# Substitutions in an antibody Fv against a viral A-type inclusion protein

The target is a viral A-type inclusion protein from Hymenobacteraceae, possibly a single domain of it.

Target sequence: MVGLCACLGCDRGNTVKVEKAPEKTRIDLLKDEVMAKHDSAMAKYGELYIERKRLSQQADSVPESNAALKEKYGESILALIKADDAMMQWMRSYQAPDSLSEDAALQYLQKEKQEIEVIQQQIKTSLAKAKALNLPKK

Starting Fv, numbered sequentially along each chain: VH: QVQLVQSGAEVKKPGASVKVSCKASGYSSTDFIMHWVRQAPGQGLEWIGKIETEDDETHFNQKFEDRATLTVDRSTSTVYMELSSLRSEDTAVYYCAKTEYVYLKYWGQGTTVTVSS VL: DIQMTQSPSSLSASVGDRVTITCRTSGNIRNFLAWYQQKPGKAPKLLIYNAFKLADAVPSRFSGSGSGTDYTLTISSLQPEDFATYYCQHVFVPPLTFGGGTKVEIK

Predicted starting complex, target first:
Amino acid sequence: MVGLCACLGCDRGNTVKVEKAPEKTRIDLLKDEVMAKHDSAMAKYGELYIERKRLSQQADSVPESNAALKEKYGESILALIKADDAMMQWMRSYQAPDSLSEDAALQYLQKEKQEIEVIQQQIKTSLAKAKALNLPKK
Amino acid sequence: QVQLVQSGAEVKKPGASVKVSCKASGYSSTDFIMHWVRQAPGQGLEWIGKIETEDDETHFNQKFEDRATLTVDRSTSTVYMELSSLRSEDTAVYYCAKTEYVYLKYWGQGTTVTVSS
Amino acid sequence: DIQMTQSPSSLSASVGDRVTITCRTSGNIRNFLAWYQQKPGKAPKLLIYNAFKLADAVPSRFSGSGSGTDYTLTISSLQPEDFATYYCQHVFVPPLTFGGGTKVEIK
Repeated sequence: MVGLCACLGCDRGNTVKVEKAPEKTRIDLLKDEVMAKHDSAMAKYGELYIERKRLSQQADSVPESNAALKEKYGESILALIKADDAMMQWMRSYQAPDSLSEDAALQYLQKEKQEIEVIQQQIKTSLAKAKALNLPKK
Repeated sequence: QVQLVQSGAEVKKPGASVKVSCKASGYSSTDFIMHWVRQAPGQGLEWIGKIETEDDETHFNQKFEDRATLTVDRSTSTVYMELSSLRSEDTAVYYCAKTEYVYLKYWGQGTTVTVSS
Repeated sequence: DIQMTQSPSSLSASVGDRVTITCRTSGNIRNFLAWYQQKPGKAPKLLIYNAFKLADAVPSRFSGSGSGTDYTLTISSLQPEDFATYYCQHVFVPPLTFGGGTKVEIK
């Protein structure tokens, strides 16, 4: 008795509440990348301070007659200080670009990502140099 | 918007291992830092370790270094913590936490691990 | 390893009181210190970072101060929702240890 609706169209009509997951903007993606790089660089930050203290203490024991070793200590300590300063200055100056146009925000974030990558390499390089330096056994 | 969802409660016998998962969502980079923290009943927070997913570098509290393993599946943004040679004093709630500016801003709901005979 | 000594371990105070919790470290952590609030059965919540900065949506009655090895969390006017356990943590060099916690009870 009930006629077939031929509901070839009956299921198509309406009806579906589709909750679309929020899409990440290009700005949001790049902000996440900058944050990931910041945190990766900062993971080694405390080591800069520890190595600087160690080298400073060891440098006090280098005889004045060994100018070459004194110079190596001074160069390594300076490299650690410069890496520390670069990281802290980046942290002080970085601001999420919430008030910039899309193009300006992307350019800013790309620049900041490049800067933090350079700082990360500077941290790694200065630490490697410091860790290779030790007093000779006498 | 970042969310961390952990696997469900575990009951284990002494000497067994447990593997807890922590899935991150709402964060688009596959590179992040995940920490693990535990809390025994009525006790304070205890840092277990962290994994940096960029290069799989790990750091542990020395107390756990020989028994804990941290791994990541980048395709699903899921970090795993495995603790082996379980003892009753390992009974605790285990938390994952993701950093923002190196501080533990986002926390999972916790996974209760009970170790008993 | 940097040791974190938190005091007091517990305190009881009335609504409206000023509450002060201290965290002392065995080495200089250069303000890489966080404070967390934890309510029973819940994960910790970040309250203060970088020793003095408020996390998102944290009421202004909370403040952090200190430097070097001595840090303080202050609640300027205690509210009923502030009963919880508070933890400090350093994020300077691994292991990234927590303080022992301070349980704040209202009344």

All structures and binding effects here are computed and would need testing by experiment.

## Heavy-chain Y27H and E57R

The mutant with heavy-chain Y27H and E57R is predicted to bind much worse than the starting design, which remains the reference. In CDR-H1, Y27 packs against target D32 and hydrogen-bonds to its backbone, whereas histidine only grazes it. In CDR-H2, arginine replaces the salt bridge from E57 to target K44 with neighboring positive charges. Either change could be costly.

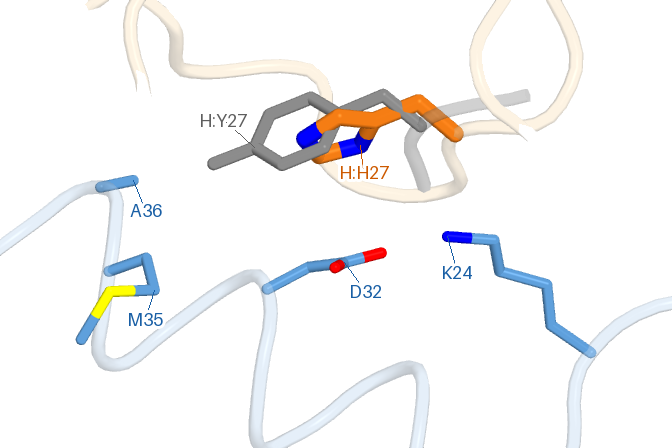
Heavy-chain Y27H near target K24, D32, M35 and A36, with the old side chain gray, the new one orange and target residues blue. In every panel, a dashed line is a polar contact in that particular model; the text goes by what most predictions agree on, which may be fewer bonds.

## Heavy-chain S28T and T99V

Heavy-chain S28T with T99V raises predicted affinity, and this mutant becomes the reference. Like serine, T28 contacts target L29 and hydrogen-bonds to D32; it adds packing on K24 but loses the backbone bond to D32. In CDR-H3, valine trades threonine's hydrogen bond to target D39 for packing. Heavy-chain Y27 also loses its contacts, so the list of interactions does not readily explain the gain.

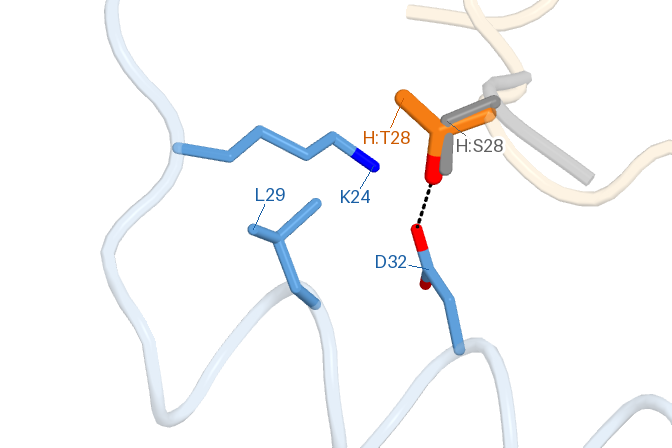
Heavy-chain S28T near target K24, L29 and D32, with the old binder laid onto the new pose.

## Heavy-chain S29G and light-chain F32V

Combining heavy-chain S29G with light-chain F32V leaves predicted binding about the same, and neither is kept. S29 has little contact to lose, only brushing target A36. In CDR-L1, the smaller valine gives up phenylalanine's packing on target M42 and Y45. A new backbone hydrogen bond between light-chain F92 and target G46 may compensate.

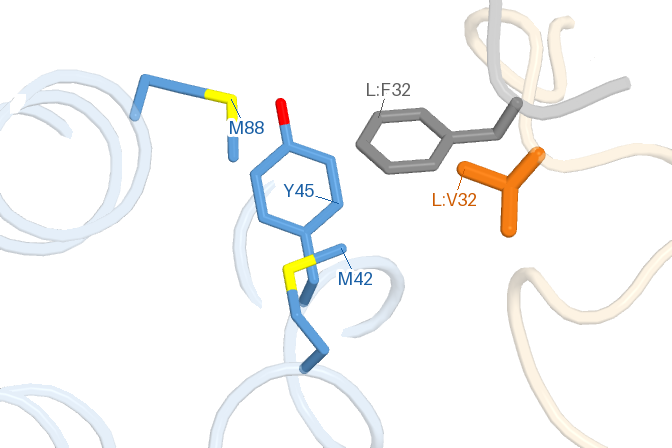
Light-chain F32V near target M42, Y45 and M88.

## Heavy-chain E52Y and E100V

Heavy-chain E52Y with E100V is computed to be strongly unfavorable and is discarded. In the reference, E52 of CDR-H2 forms a salt bridge with target K44, while E100 of CDR-H3 lightly touches D39. Both charges are removed, but the mutant cannot be placed reliably on the target, so its contacts offer no explanation.

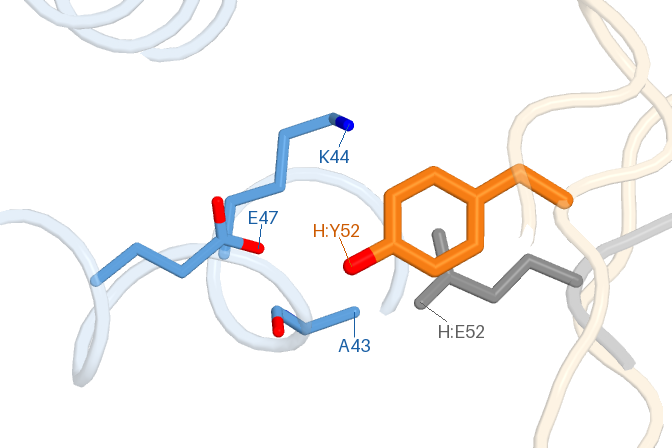
Heavy-chain E52Y near target A43, K44 and E47.

## Heavy-chain D31Y and V99T

Predicted affinity falls with heavy-chain D31Y and V99T, so the reference stands. Position 31 in CDR-H1 only skims target A36 with either residue. T99 regains its hydrogen bond to target D39 in place of valine's packing. Threonine may gain little because a buried hydroxyl must first shed water, although D31Y could also be responsible.

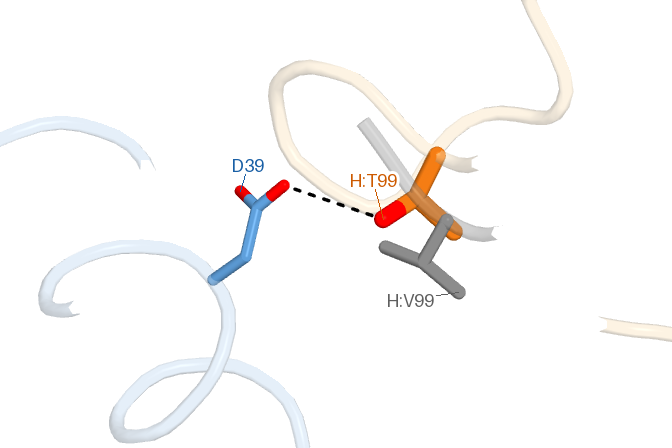
Heavy-chain V99T beside target D39.

## Heavy-chain T28G

Heavy-chain T28G is predicted to bind better and becomes the reference. Glycine gives up threonine's packing on target K24 and L29, and the hydrogen bond to D32 now comes from the binder's backbone. Removing the branched side chain may let CDR-H1 present its backbone more comfortably to the aspartate.

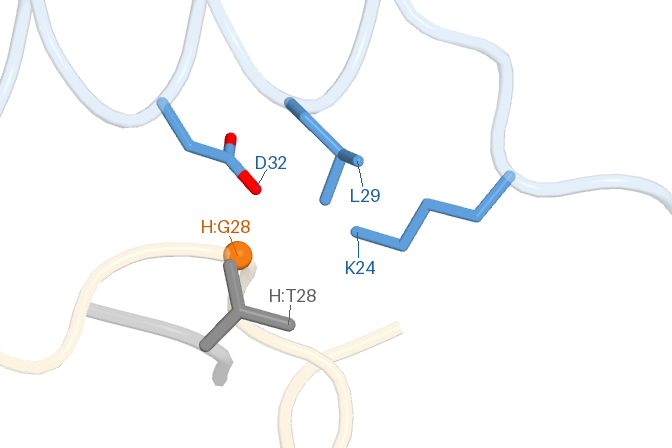
Heavy-chain T28G near target K24, L29 and D32.

## Heavy-chain E54S and light-chain F92H

Together, heavy-chain E54S and light-chain F92H are expected to hurt binding, and both are dropped. In CDR-H2, E54 forms a salt bridge with target K37 and hydrogen bonds with S40 and Q120; the short, neutral serine keeps none of these. In CDR-L3, the more polar histidine retains packing on target Y49 but loses G46. Both losses plausibly contribute.

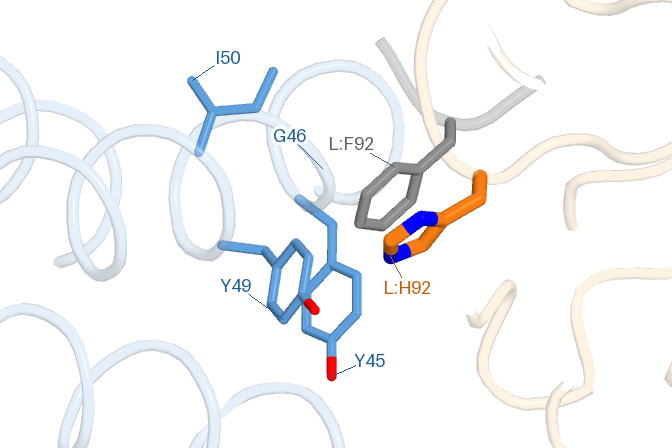
Light-chain F92H near target Y45, G46, Y49 and I50.

## Heavy-chain Y101W and light-chain R30Q

Heavy-chain Y101W with light-chain R30Q is computed to be favorable, and both enter the reference. In CDR-H3, tryptophan keeps tyrosine's packing on target M35 and H38 and its backbone bond to D39. Its larger ring reaches target W90 and Y94 instead of M91, while heavy-chain Y27 and E100 gain packing on M35.

In CDR-L1, glutamine sheds arginine's salt bridge to target D84, hydrogen bond to Y45 and most of its packing, but also removes a positive charge near target R52. This mutant alone cannot apportion the gain.

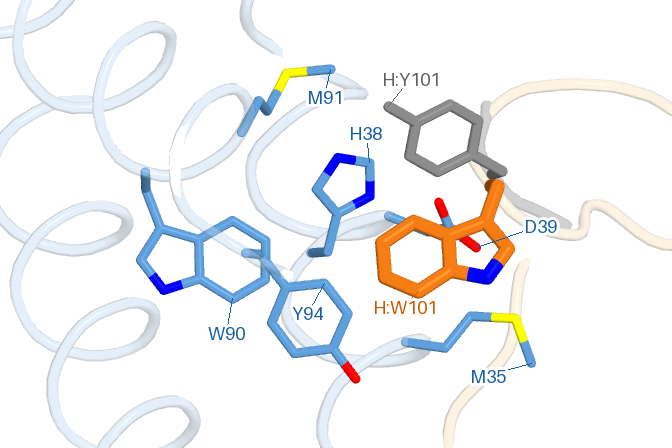
Heavy-chain Y101W among target M35, H38, D39, W90, M91 and Y94.

## Heavy-chain E52F

Heavy-chain E52F makes little difference to predicted affinity and is not kept. Phenylalanine loses the salt bridge to target K44 but packs on S40 and A43, perhaps an even exchange. Losing this salt bridge is therefore unlikely, by itself, to explain the result for heavy-chain E52Y with E100V.

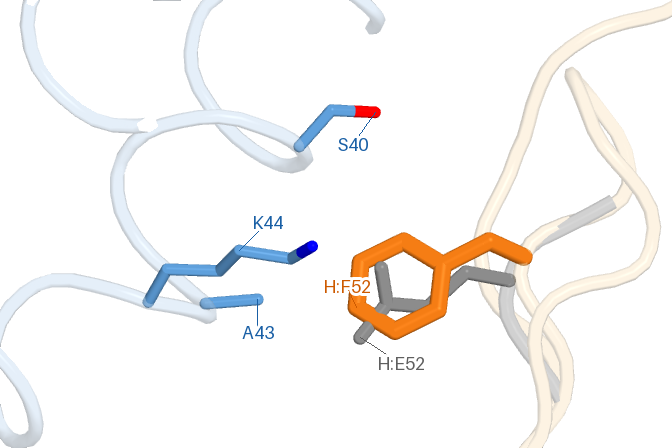
Heavy-chain E52F near target S40, A43 and K44.

## Heavy-chain I33F

With heavy-chain I33F, predicted affinity is much lower, and isoleucine stays. I33 in CDR-H1 packs on target D39, while phenylalanine also contacts S40 and A43. More contact need not mean a better fit: the rigid ring may crowd the helix or disturb the neighboring binder loops.

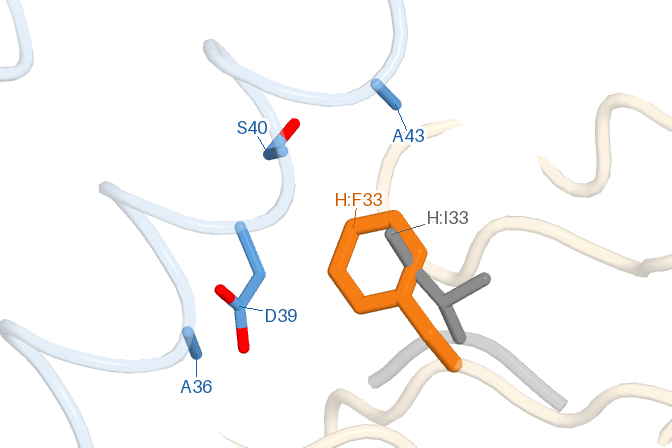
Heavy-chain I33F near target A36, D39, S40 and A43.

## Heavy-chain G28Y

Heavy-chain G28Y is predicted to bind about as well as the reference, which keeps glycine. Tyrosine adds packing on target D28, L29 and D32 and preserves the backbone hydrogen bond to D32. Since both glycine and tyrosine make that bond and threonine does not, backbone placement may matter more here than side-chain size.

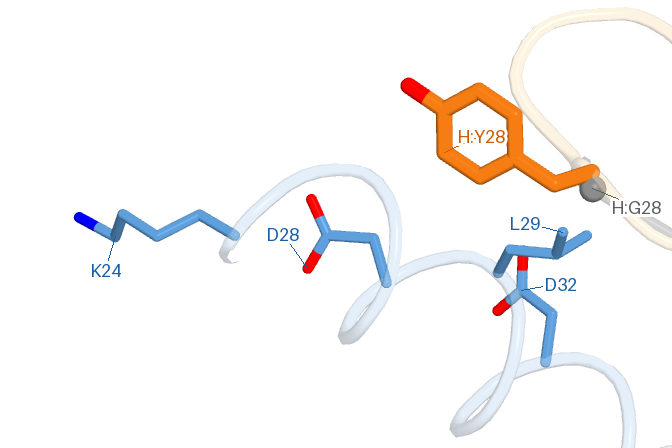
Heavy-chain G28Y near target K24, D28, L29 and D32.

## Heavy-chain Y27I and V102Y

The mutant carrying heavy-chain Y27I and V102Y is predicted to bind worse and is set aside. Isoleucine loses Y27's hydrogen bond to the target D32 backbone and its packing on D32 and M35. In CDR-H3, Y102 keeps valine's contacts with target D39 and M42, adding packing on A43 and a hydrogen bond to the M42 backbone. The loss at position 27 may outweigh these additions, or Y102 may be too bulky.

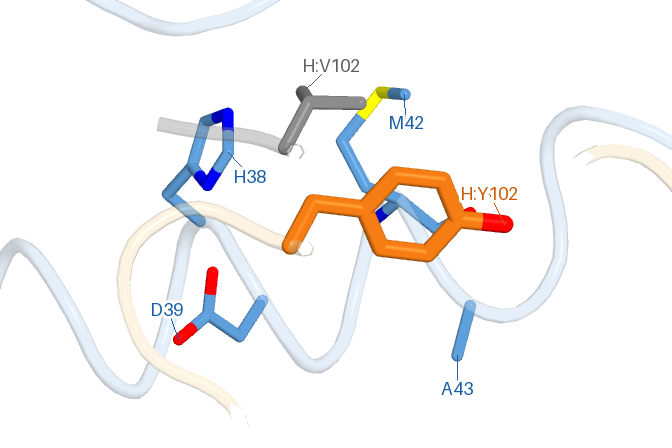
Heavy-chain V102Y near target H38, D39, M42 and A43.

## Heavy-chain W101Y

Heavy-chain W101Y, a reversion, lowers predicted affinity, so tryptophan is retained. Tyrosine packs on target H38, M42 and M91 but loses M35, W90 and Y94. Heavy-chain Y27 and E100 also lose M35, and V102 loses its backbone bond to target D39. This single substitution isolates a benefit from tryptophan, whose broad ring probably both fills the site and steadies its neighbors.

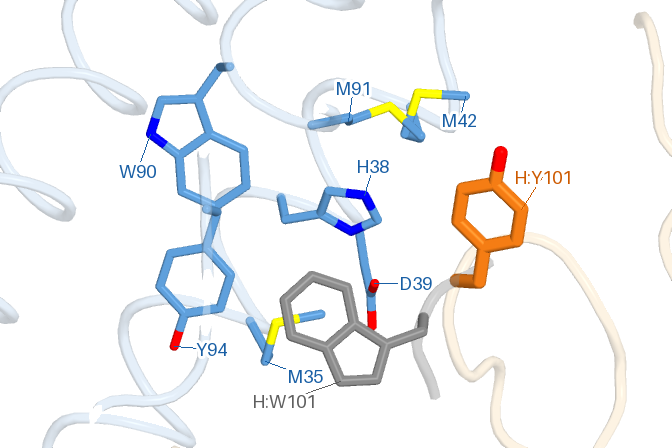
Heavy-chain W101Y among target M35, H38, D39, M42, W90, M91 and Y94.

## Light-chain F32M and F92L

Light-chain F32M with F92L is computed to be roughly neutral, and the reference is unchanged. M32 keeps target Y45 but loses M42, while L92 keeps G46 and exchanges Y45 and Y49 for I50. Light-chain N28 and Q30 pick up packing on Y49. This patch seems to accept different arrangements of nonpolar side chains.

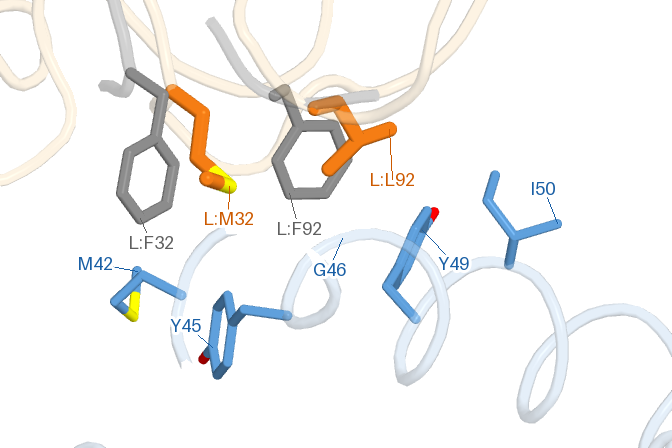
Light-chain F32M and F92L near target M42, Y45, G46, Y49 and I50.

## Light-chain Q30E

Predicted affinity is essentially unchanged by light-chain Q30E, and glutamine stays. Q30 only brushes target Y45 and Y49, and glutamate only Y49. Such marginal contact probably explains why the added charge matters little.

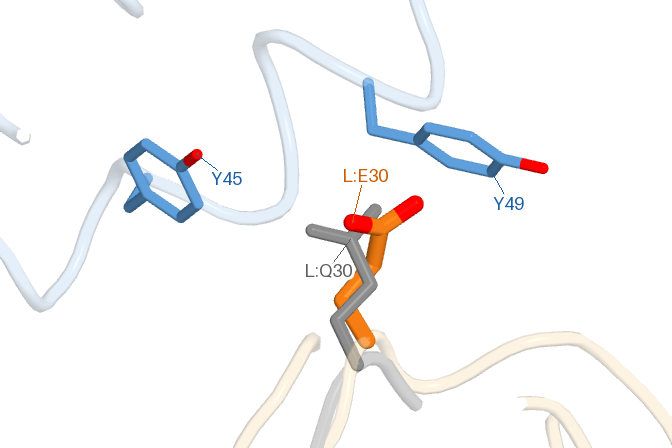
Light-chain Q30E near target Y45 and Y49.

## Heavy-chain K50Y and E100T

Heavy-chain K50Y with E100T is expected neither to help nor to hurt, and is not adopted. Position 50 in CDR-H2 scarcely reaches target A43 with either residue. T100 packs on target M35 as glutamate does, suggesting that this contact needs no charge. Nearby, heavy-chain E54 loses its hydrogen bonds to target S40 and Q120, while E52 gains one to S40.

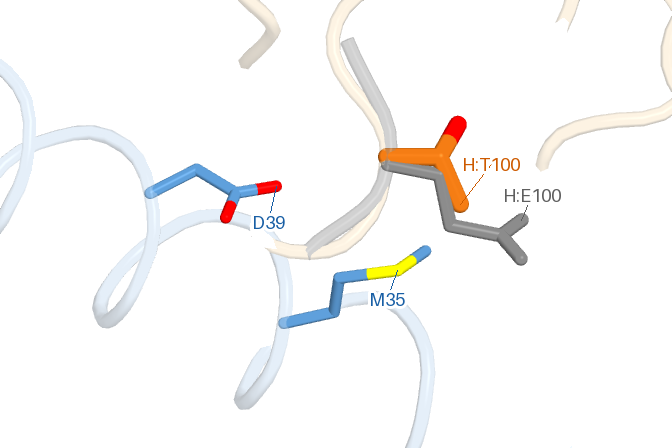
Heavy-chain E100T near target M35 and D39.

## The final design

The best design combines heavy-chain S28G, T99V and Y101W with light-chain R30Q. It is predicted to bind much better than the starting Fv, and its interface is modelled with confidence.

Final sequence: VH: QVQLVQSGAEVKKPGASVKVSCKASGYGSTDFIMHWVRQAPGQGLEWIGKIETEDDETHFNQKFEDRATLTVDRSTSTVYMELSSLRSEDTAVYYCAKVEWVYLKYWGQGTTVTVSS VL: DIQMTQSPSSLSASVGDRVTITCRTSGNIQNFLAWYQQKPGKAPKLLIYNAFKLADAVPSRFSGSGSGTDYTLTISSLQPEDFATYYCQHVFVPPLTFGGGTKVEIK

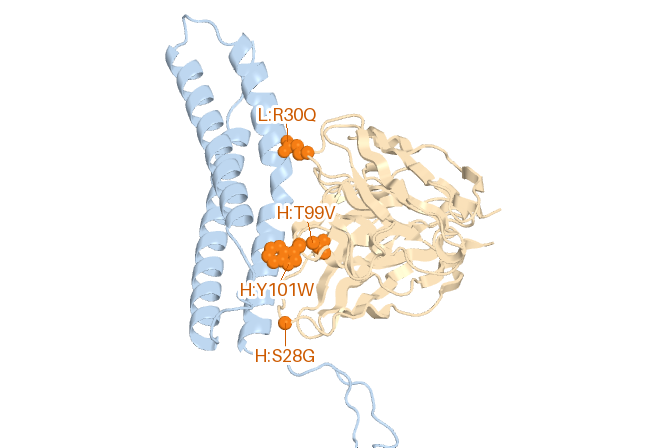
The final complex, with the target pale blue, the binder pale orange and side chains that differ from the start as orange spheres.

## What this target wants from a binder

The predictions favor tryptophan at heavy-chain 101, packed against target M35, H38, W90 and Y94. Around target D39, they favor backbone hydrogen bonds from heavy-chain 101 and 102 and compact nonpolar side chains: I33 and, less certainly, V99 and V102. At target D32, they favor a backbone bond from heavy-chain 28, with glycine or tyrosine, and probably Y27 beside it.

Target K37 and K44 appear to suit the acidic heavy-chain E54 and E57, although these are varied only in pairs with other positions; E52 can give way to phenylalanine. The patch from target M42 to I50 accepts several nonpolar residues at light-chain 32 and 92.

The clearest choices to avoid are phenylalanine at heavy-chain 33, threonine at 28 and a return to tyrosine at 101. Paired substitutions also caution against a positive charge beside target K44, polar histidine at light-chain 92, and heavy-chain E52Y combined with E100V.